The site on this Peptidase A2 domain-containing protein from Rhizophagus irregularis posed a mixed chemical problem. Aliphatic and aromatic side chains lay among exposed backbone groups and charged residues, so a binder had to cover nonpolar surface while accommodating its polar neighbors. The starting design was an 86-residue minibinder that faced the site with two helices.

Target sequence: MKTQFIINNKEIEVVIDSGAAISVITEKLRKELDIPIKEKSNITCTLADGGKIASLGKVNTEIKVYKELVIPVTLDVIDSKQKEMIIGNDLLNKWNANINYKERY

Starting binder sequence: HLSRAERIRITKRQIQATLMDIIPAVGEIIRLRRRLREARAQGARSSLSAKDMRMIIVEIRRLEKIADKLLPRLKRLQRILNALQQ

The predicted pose of the binder on its target:
Amino acid sequence: MKTQFIINNKEIEVVIDSGAAISVITEKLRKELDIPIKEKSNITCTLADGGKIASLGKVNTEIKVYKELVIPVTLDVIDSKQKEMIIGNDLLNKWNANINYKERY
Amino acid sequence: HLSRAERIRITKRQIQATLMDIIPAVGEIIRLRRRLREARAQGARSSLSAKDMRMIIVEIRRLEKIADKLLPRLKRLQRILNALQQ
Repeated sequence: MKTQFIINNKEIEVVIDSGAAISVITEKLRKELDIPIKEKSNITCTLADGGKIASLGKVNTEIKVYKELVIPVTLDVIDSKQKEMIIGNDLLNKWNANINYKERY
Repeated sequence: HLSRAERIRITKRQIQATLMDIIPAVGEIIRLRRRLREARAQGARSSLSAKDMRMIIVEIRRLEKIADKLLPRLKRLQRILNALQQ
């Protein structure tokens, strides 16, 4: 499923993929959104074609879904020239319990 | 007659299902608002007629009604889950 989210005041197309074990953001999109890499990651990411790539690290950011509904996300960064964000099972399994509501003024 | 663990599991599934209904509705709202914003910026050069823009506005409002109904449900389910986990 493809949808749109607002991240750092930008409208971003995001793929929601229950077949993906981990959630990722490409380095190109991370730089465009100006999100710093905060944590080291030892994870090897499996790409859609079955290829493997090491994570460059983890980012923490928030997805503004609707009005006060905001969801925090942690994503592994992959070195790709594409602009992509994929929400996988690691986050989908947490979304049933890890929802924030942020007041808007 | 369900156990606490079963009620937690069911509530988590209901939260997930409600999110999966809100998310695509809002994604389409965002796409449609972008189309309107771009059309308004283009003015007379826009490929969207006044009728097209009115239909987009109607669709945005339909989707907002859906999301506005689901958001209180999501908040209620979260309160239920929080109470179950205390």

All structures and binding outcomes were computational estimates, and none was measured. Each step introduced mutations into the binder and was compared with the parent sequence, the best design up to that point.

## Step 1

I15D+I30L+L74V was predicted to weaken binding. In the binder's first helix, Asp15 gave up the contact Ile15 had made with target Asn96, and Leu30 kept target Gln4, Ile6 and Glu11 but missed Phe5. In the second helix, the shorter Val74 reached target Leu69 but no longer Ile99. Reduced nonpolar coverage was a likely cause, and the parent sequence was kept.

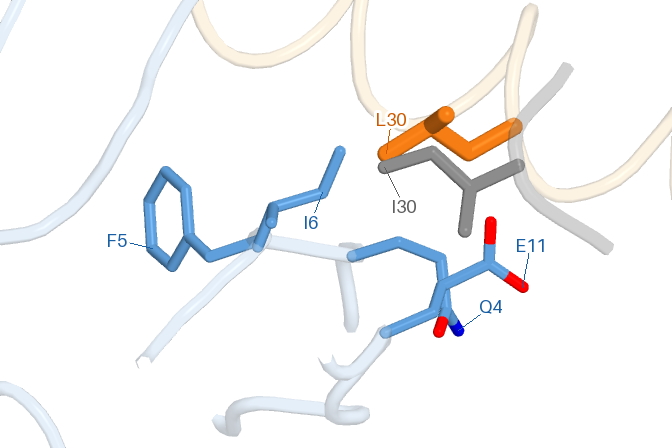
I30L beside target Gln4, Phe5, Ile6 and Glu11, with the old side chain gray, the new one orange and target residues blue. In every panel, a dashed line is a polar contact in that particular model; the discussion ignores those that don't recur across predictions.

## Step 2

I30T+R31H+E64T was computed to be unfavorable. The smaller, more polar Thr30 lost target Phe5 and Ile6, while His31 lacked the hydrogen bond from Arg31 to the backbone of target Lys2. Thr64, like the glutamate before it, only grazed target Tyr66, which suggested that the cost arose in the first helix.

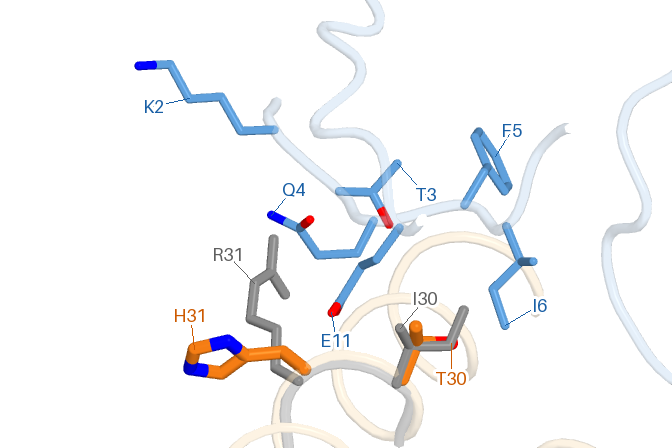
I30T+R31H near target Lys2, Gln4, Phe5 and Ile6.

## Step 3

L19R+I30V+K75P was predicted to be strongly deleterious. The variant could not be placed reliably on the target, so any explanation rested on the old contacts. Arg19 put a charge where leucine had met target Trp95 and Ile99, and Val30 shortened a nonpolar side chain. Pro75 removed the salt bridge to target Glu68 and may have distorted the second helix.

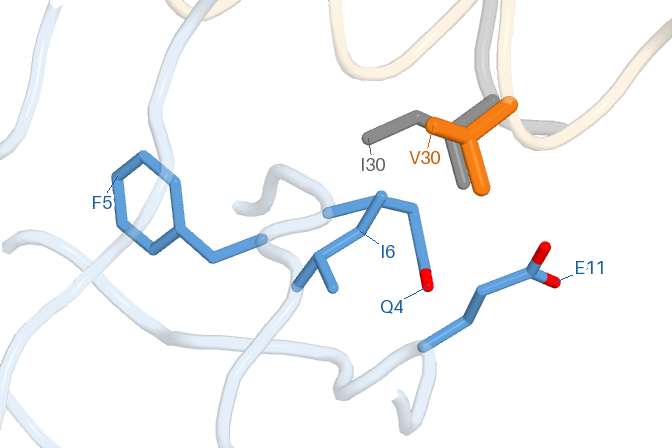
I30V, with the variant laid onto the earlier pose, beside target Gln4, Phe5, Ile6 and Glu11.

## Step 4

K12L+R37V+Q78Y was expected to hurt binding. Leu12 preserved the contact with target Asn96, and Tyr78, replacing a loosely engaged glutamine, hydrogen-bonded to the backbone of target Trp95 and Asn96. Val37, however, could not reproduce the salt bridge from Arg37 to target Glu11, a loss that may have outweighed those additions.

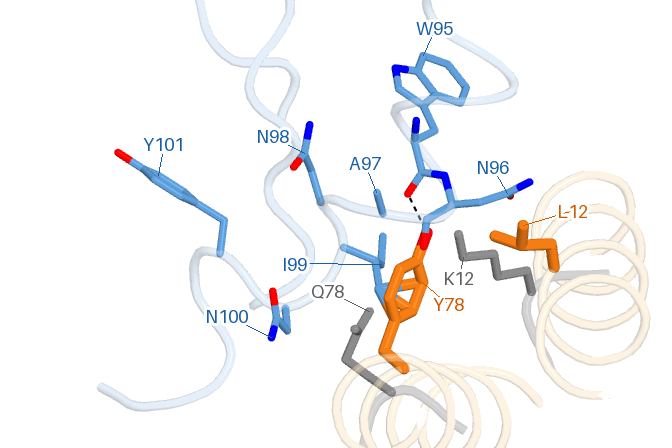
Q78Y+K12L near target Trp95, Asn96 and Ile99.

## Step 5

Binding was predicted to weaken with R37I+L71K+K75F. Ile37 also forfeited the pairing with target Glu11. Lys71 left target Leu69 and took over the Glu68 salt bridge from position 75, but brought its positive charge close to target Lys67. Phe75 lay against target Glu68, Leu69 and Tyr101. The rearranged charges probably suited the site less well.

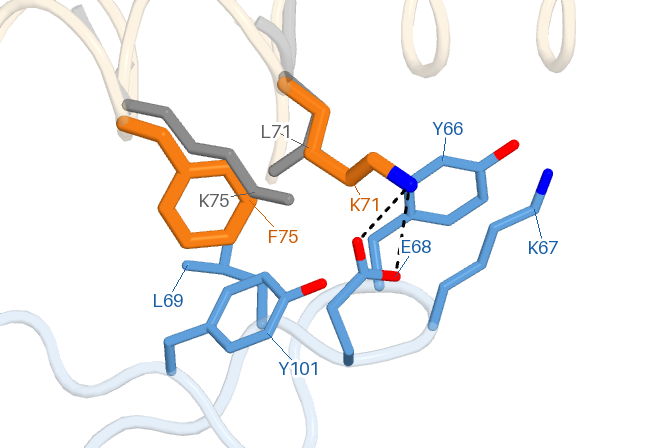
L71K+K75F beside target Lys67, Glu68, Leu69 and Tyr101.

## Step 6

Q16D+E64D+K75R was predicted to be neutral. Asp16 and Asp64 turned marginal contacts into hydrogen bonds with target Asn96 and Tyr66, respectively. Arg75 retained the salt bridge to target Glu68 and added one to Glu103. Exposed polar groups compete with water, which might explain the lack of gain. The starting design remained the parent sequence.

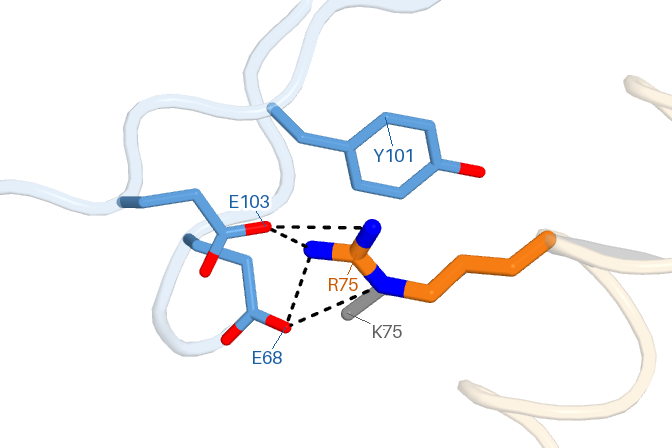
K75R with target Glu68, Tyr101 and Glu103.

## Step 7

Q16L+V26G+Q78N was predicted to strengthen binding. Leu16, like glutamine, only brushed target Leu92 and Asn96, whereas Asn78 made firmer contact with target Tyr101. Gly26 largely withdrew from target Tyr66, and binder Ile29 engaged that ring instead. Removing the valine may have let the helix settle differently, although no mutation could be credited alone. All three were carried into the new parent sequence.

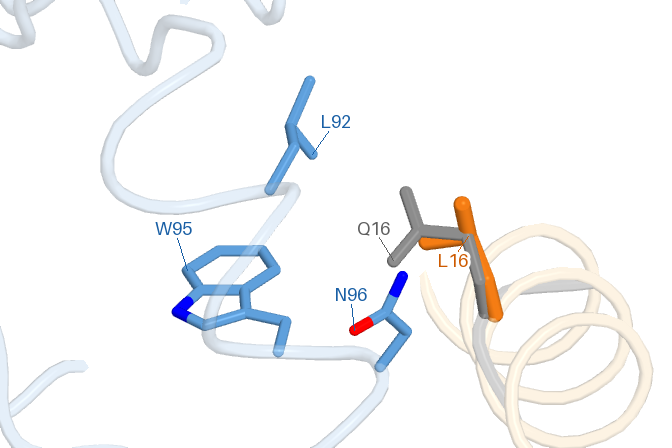
Q16L near target Leu92, Trp95 and Asn96.

## Step 8

G27S+I30V+R31D was computed to be unfavorable. Ser27 added a hydrogen bond to the backbone of target Gln4, but Val30 lost target Phe5, and Asp31 stayed as peripheral as arginine had become. Binder Ile23 also lost its backbone hydrogen bond to target Thr3. A side chain in place of Gly27 may have nudged the helix off this strand.

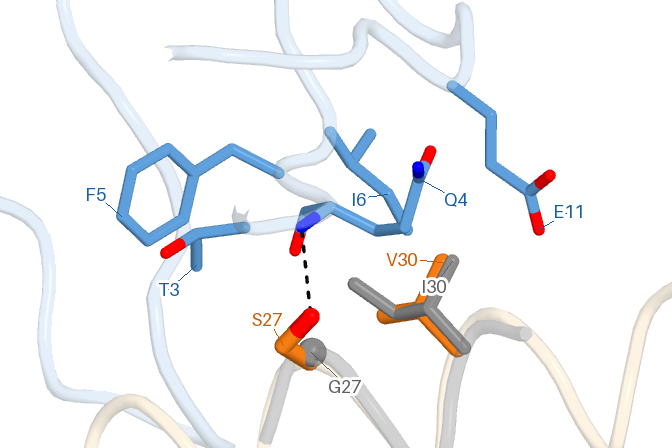
I30V+G27S along target Thr3, Gln4, Phe5 and Ile6.

## Step 9

M20V+R37F+E64W was expected to hurt considerably. Valine did not reach target Ile16 as the longer Met20 had, and Phe37 abandoned the salt bridge to target Glu11. Trp64 gained contact with target Tyr66, but that apparently could not offset the losses in the first helix.

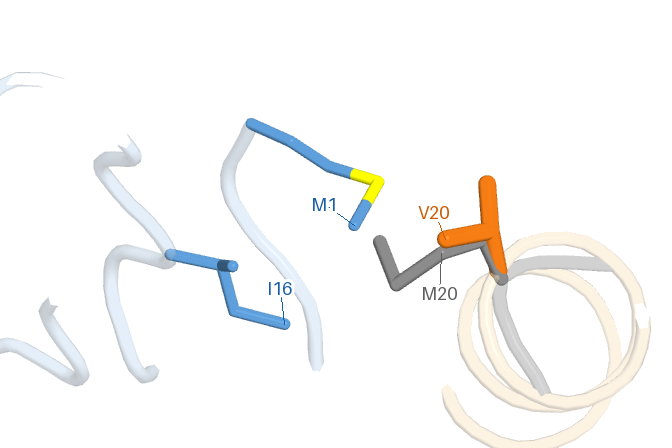
M20V near target Met1 and Ile16.

## Step 10

A large weakening of binding was predicted for I15N+E64I+D68Y. Asn15 traded contact with target Asn96 for a hydrogen bond to the Trp95 backbone, and Ile64 remained marginal. Binder Asp68 had hydrogen-bonded to target Tyr66 and formed a salt bridge with Lys67. The bulky, uncharged Tyr68 did neither, making it a plausible source of the penalty.

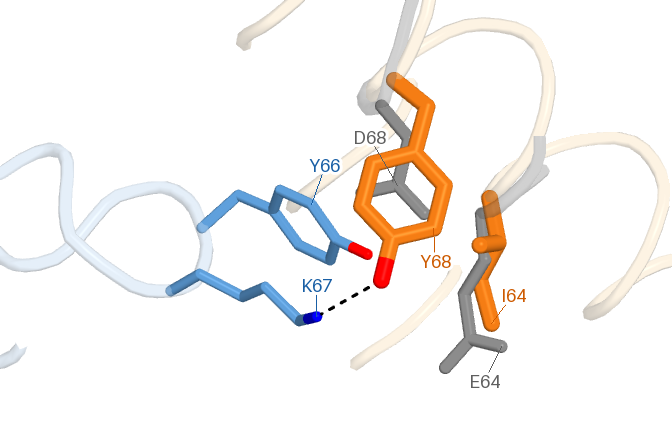
D68Y+E64I beside target Tyr66 and Lys67.

## Step 11

I23T+A67W+L71Y was predicted to be strongly deleterious. Thr23 kept the backbone hydrogen bond to target Thr3 but lost Ile16 and Trp95, which isoleucine had covered. Trp67 extended from target Tyr66 to Val65 and Leu69, and Tyr71 reached target Tyr101. Meanwhile, binder Asp68 lost its hydrogen bond to target Tyr66, and binder Ile30 lost target Phe5. The larger rings may have displaced the helices.

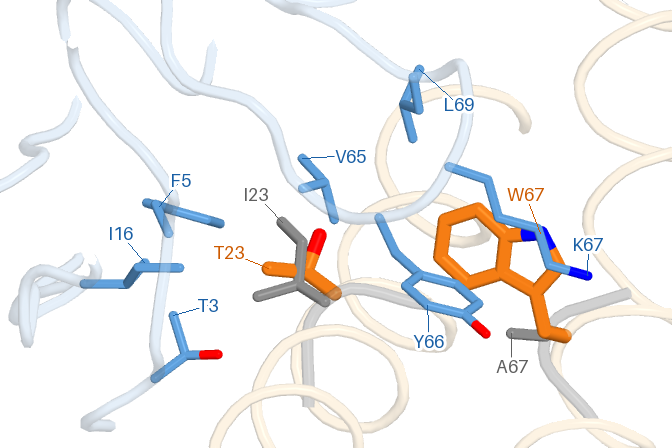
I23T+A67W among target Thr3, Phe5, Ile16, Val65, Tyr66 and Leu69.

## Step 12

I29M+D68Q+L81F was expected to hurt binding. Met29 maintained contact with target Tyr66, and Phe81 met target Ala97 more closely than leucine had. The neutral Gln68 surrendered the interactions with target Tyr66 and Lys67. As in step 10, this suggested a preference for a carboxylate there.

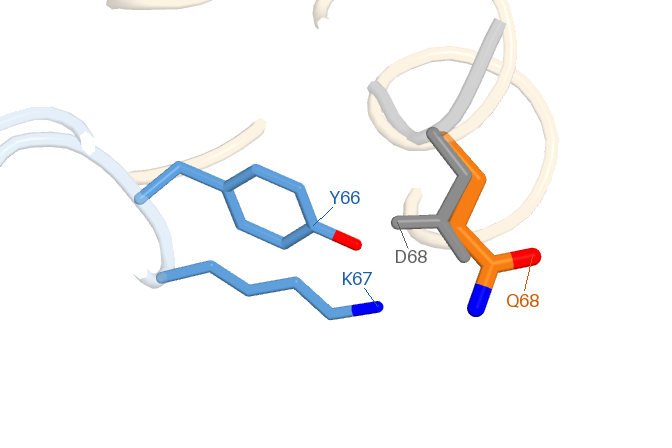
D68Q beside target Tyr66 and Lys67.

## Step 13

K12Q+A17P+E28R was predicted to be beneficial. Where Lys12 had rested against target Asn96, the amide-bearing Gln12 contacted Ala97 and hydrogen-bonded to its backbone. Positions 17 and 28 made no persistent contact before or after, so any contribution from them was presumably indirect. Binder Ile15 and Leu19 both gained target Ile99, suggesting a better seating of the first helix. This variant became the parent sequence.

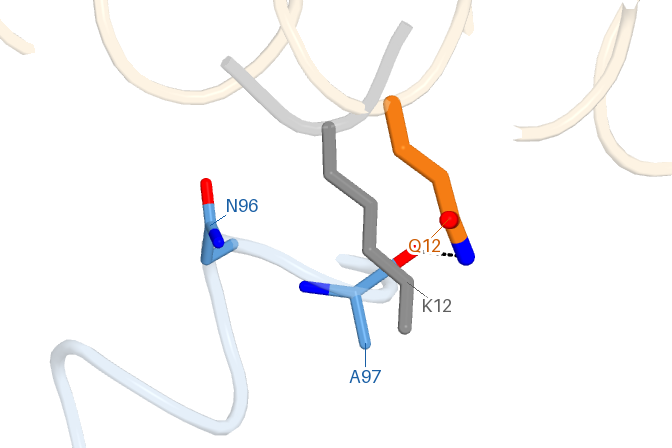
K12Q near target Asn96 and Ala97.

## Step 14

Q12K+I30F+N78K was computed to be highly unfavorable. Restoring Lys12 removed the hydrogen bond to target Ala97. Phe30 shifted from target Gln4 and Phe5 toward Asn9, and binder Ile23 lost target Ile16 and its bond to Thr3, as if the ring were too large for the site. Lys78 added hydrogen bonds to target Asn98 and the Ile99 backbone without rescuing the design.

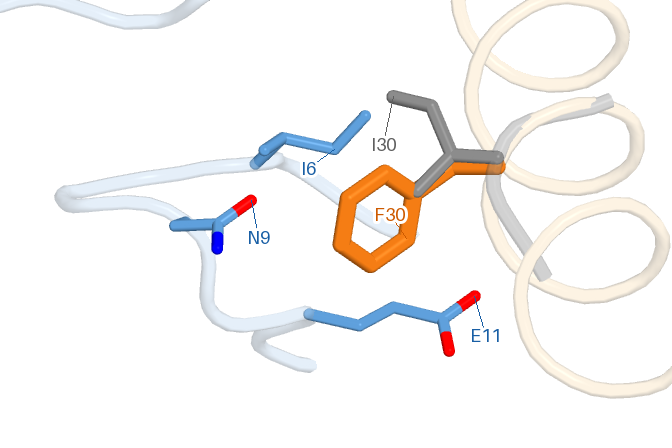
I30F near target Ile6, Asn9 and Glu11, with the old binder laid onto the new pose.

## Step 15

I30E+R34I+K75R was predicted to weaken binding sharply. Glu30 left isoleucine's partners for a salt bridge with target Lys64, and Ile34 lost the salt bridge to target Glu11. In the parent sequence, Lys75 had engaged target Glu68, Tyr101, Glu103 and Tyr105, but Arg75 kept only Glu103. Lost hydrogen bonds to target Thr3 and Ala97 pointed to a broader shift of the binder.

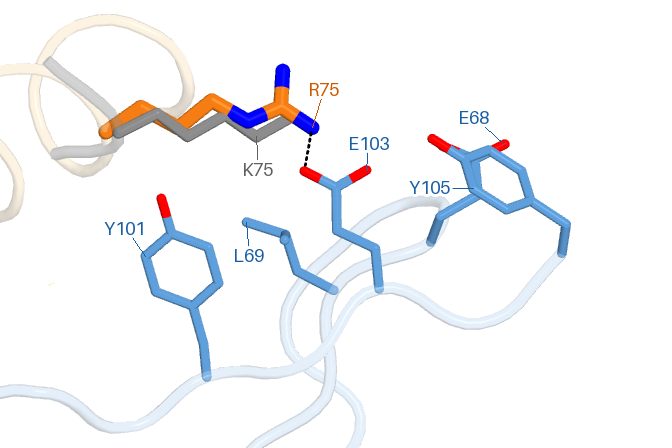
K75R among target Glu68, Tyr101, Glu103 and Tyr105.

## Step 16

Q12E+L19W+G27S was expected to hurt markedly. Glu12 lost target Ala97, consistent with a carboxylate being unable to donate a hydrogen bond as glutamine can. Trp19 spread onto target Val65, Leu69 and Ala97 but left Ile99, and Ser27 again bonded to the backbone of target Gln4. Binder Ile15, Leu16 and Met20 all lost nonpolar contacts, possibly because the added bulk lifted the helix.

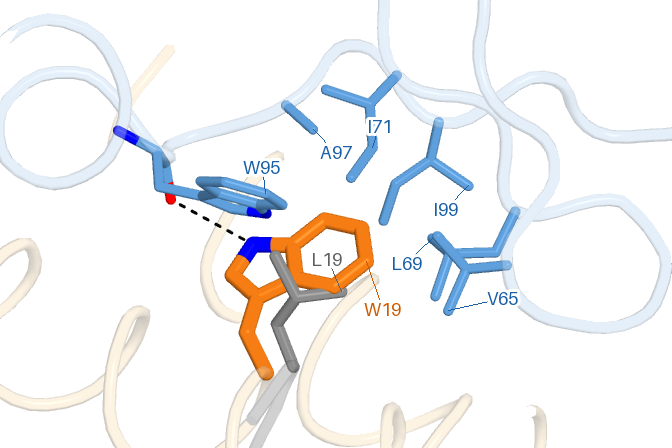
L19W among target Val65, Leu69, Ile71, Trp95, Ala97 and Ile99.

## Step 17

E64H+K75R+N78Y was predicted to be deleterious. His64 gained a hydrogen bond to target Tyr66, while Tyr78 exchanged target Tyr101 for a bond to the Trp95 backbone. Arg75 kept only target Glu68 of lysine's partners, and binder Ile15 and Leu19 lost target Ile99. The new bonds evidently did not compensate, and the parent sequence was retained.

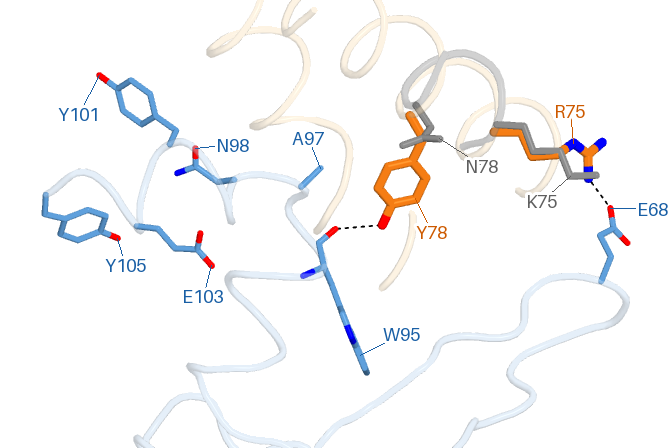
K75R+N78Y near target Glu68, Trp95, Tyr101, Glu103 and Tyr105.

## The resulting design and its site

The best design came from step 13 and carried K12Q+Q16L+A17P+V26G+E28R+Q78N. It was predicted to bind more strongly than the starting design, with a confidently modelled interface.

Final binder sequence: HLSRAERIRITQRQILPTLMDIIPAGGRIIRLRRRLREARAQGARSSLSAKDMRMIIVEIRRLEKIADKLLPRLKRLNRILNALQQ

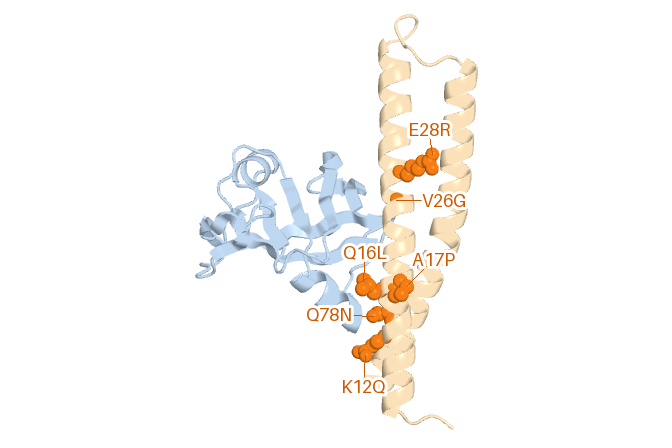
The final complex, with the target pale blue, the binder pale orange and side chains that differ from the start as orange spheres.

Because mutations were always combined, preferences at single positions remained inferences. The predictions favored a first helix with medium-sized nonpolar side chains: binder Ile15, Leu16 and Leu19 on the patch around target Trp95 and Ile99, Met20 and Ile23 on target Ile16, and Ile23 and Ile30 on target Phe5. Every variant that replaced Ile30 fared worse, whether the new residue was smaller, larger, charged or merely branched differently. Glycines at binder positions 26 and 27 accompanied this fit, with Ile29 covering target Tyr66. In the second helix, Leu71 and Leu74 covered target Leu69.

Around this core, the predictions favored matched polar partners: binder Arg34 and Arg37 for target Glu11, Asp68 for target Tyr66 and Lys67, and Lys75 for target Glu68 and Glu103. Small amides suited the margins, with Gln12 at the backbone of target Ala97 and Asn78 beside target Tyr101. The predictions disfavored removing these charge pairs, placing charges or large rings in the core, and gaining peripheral hydrogen bonds at the expense of the existing nonpolar fit.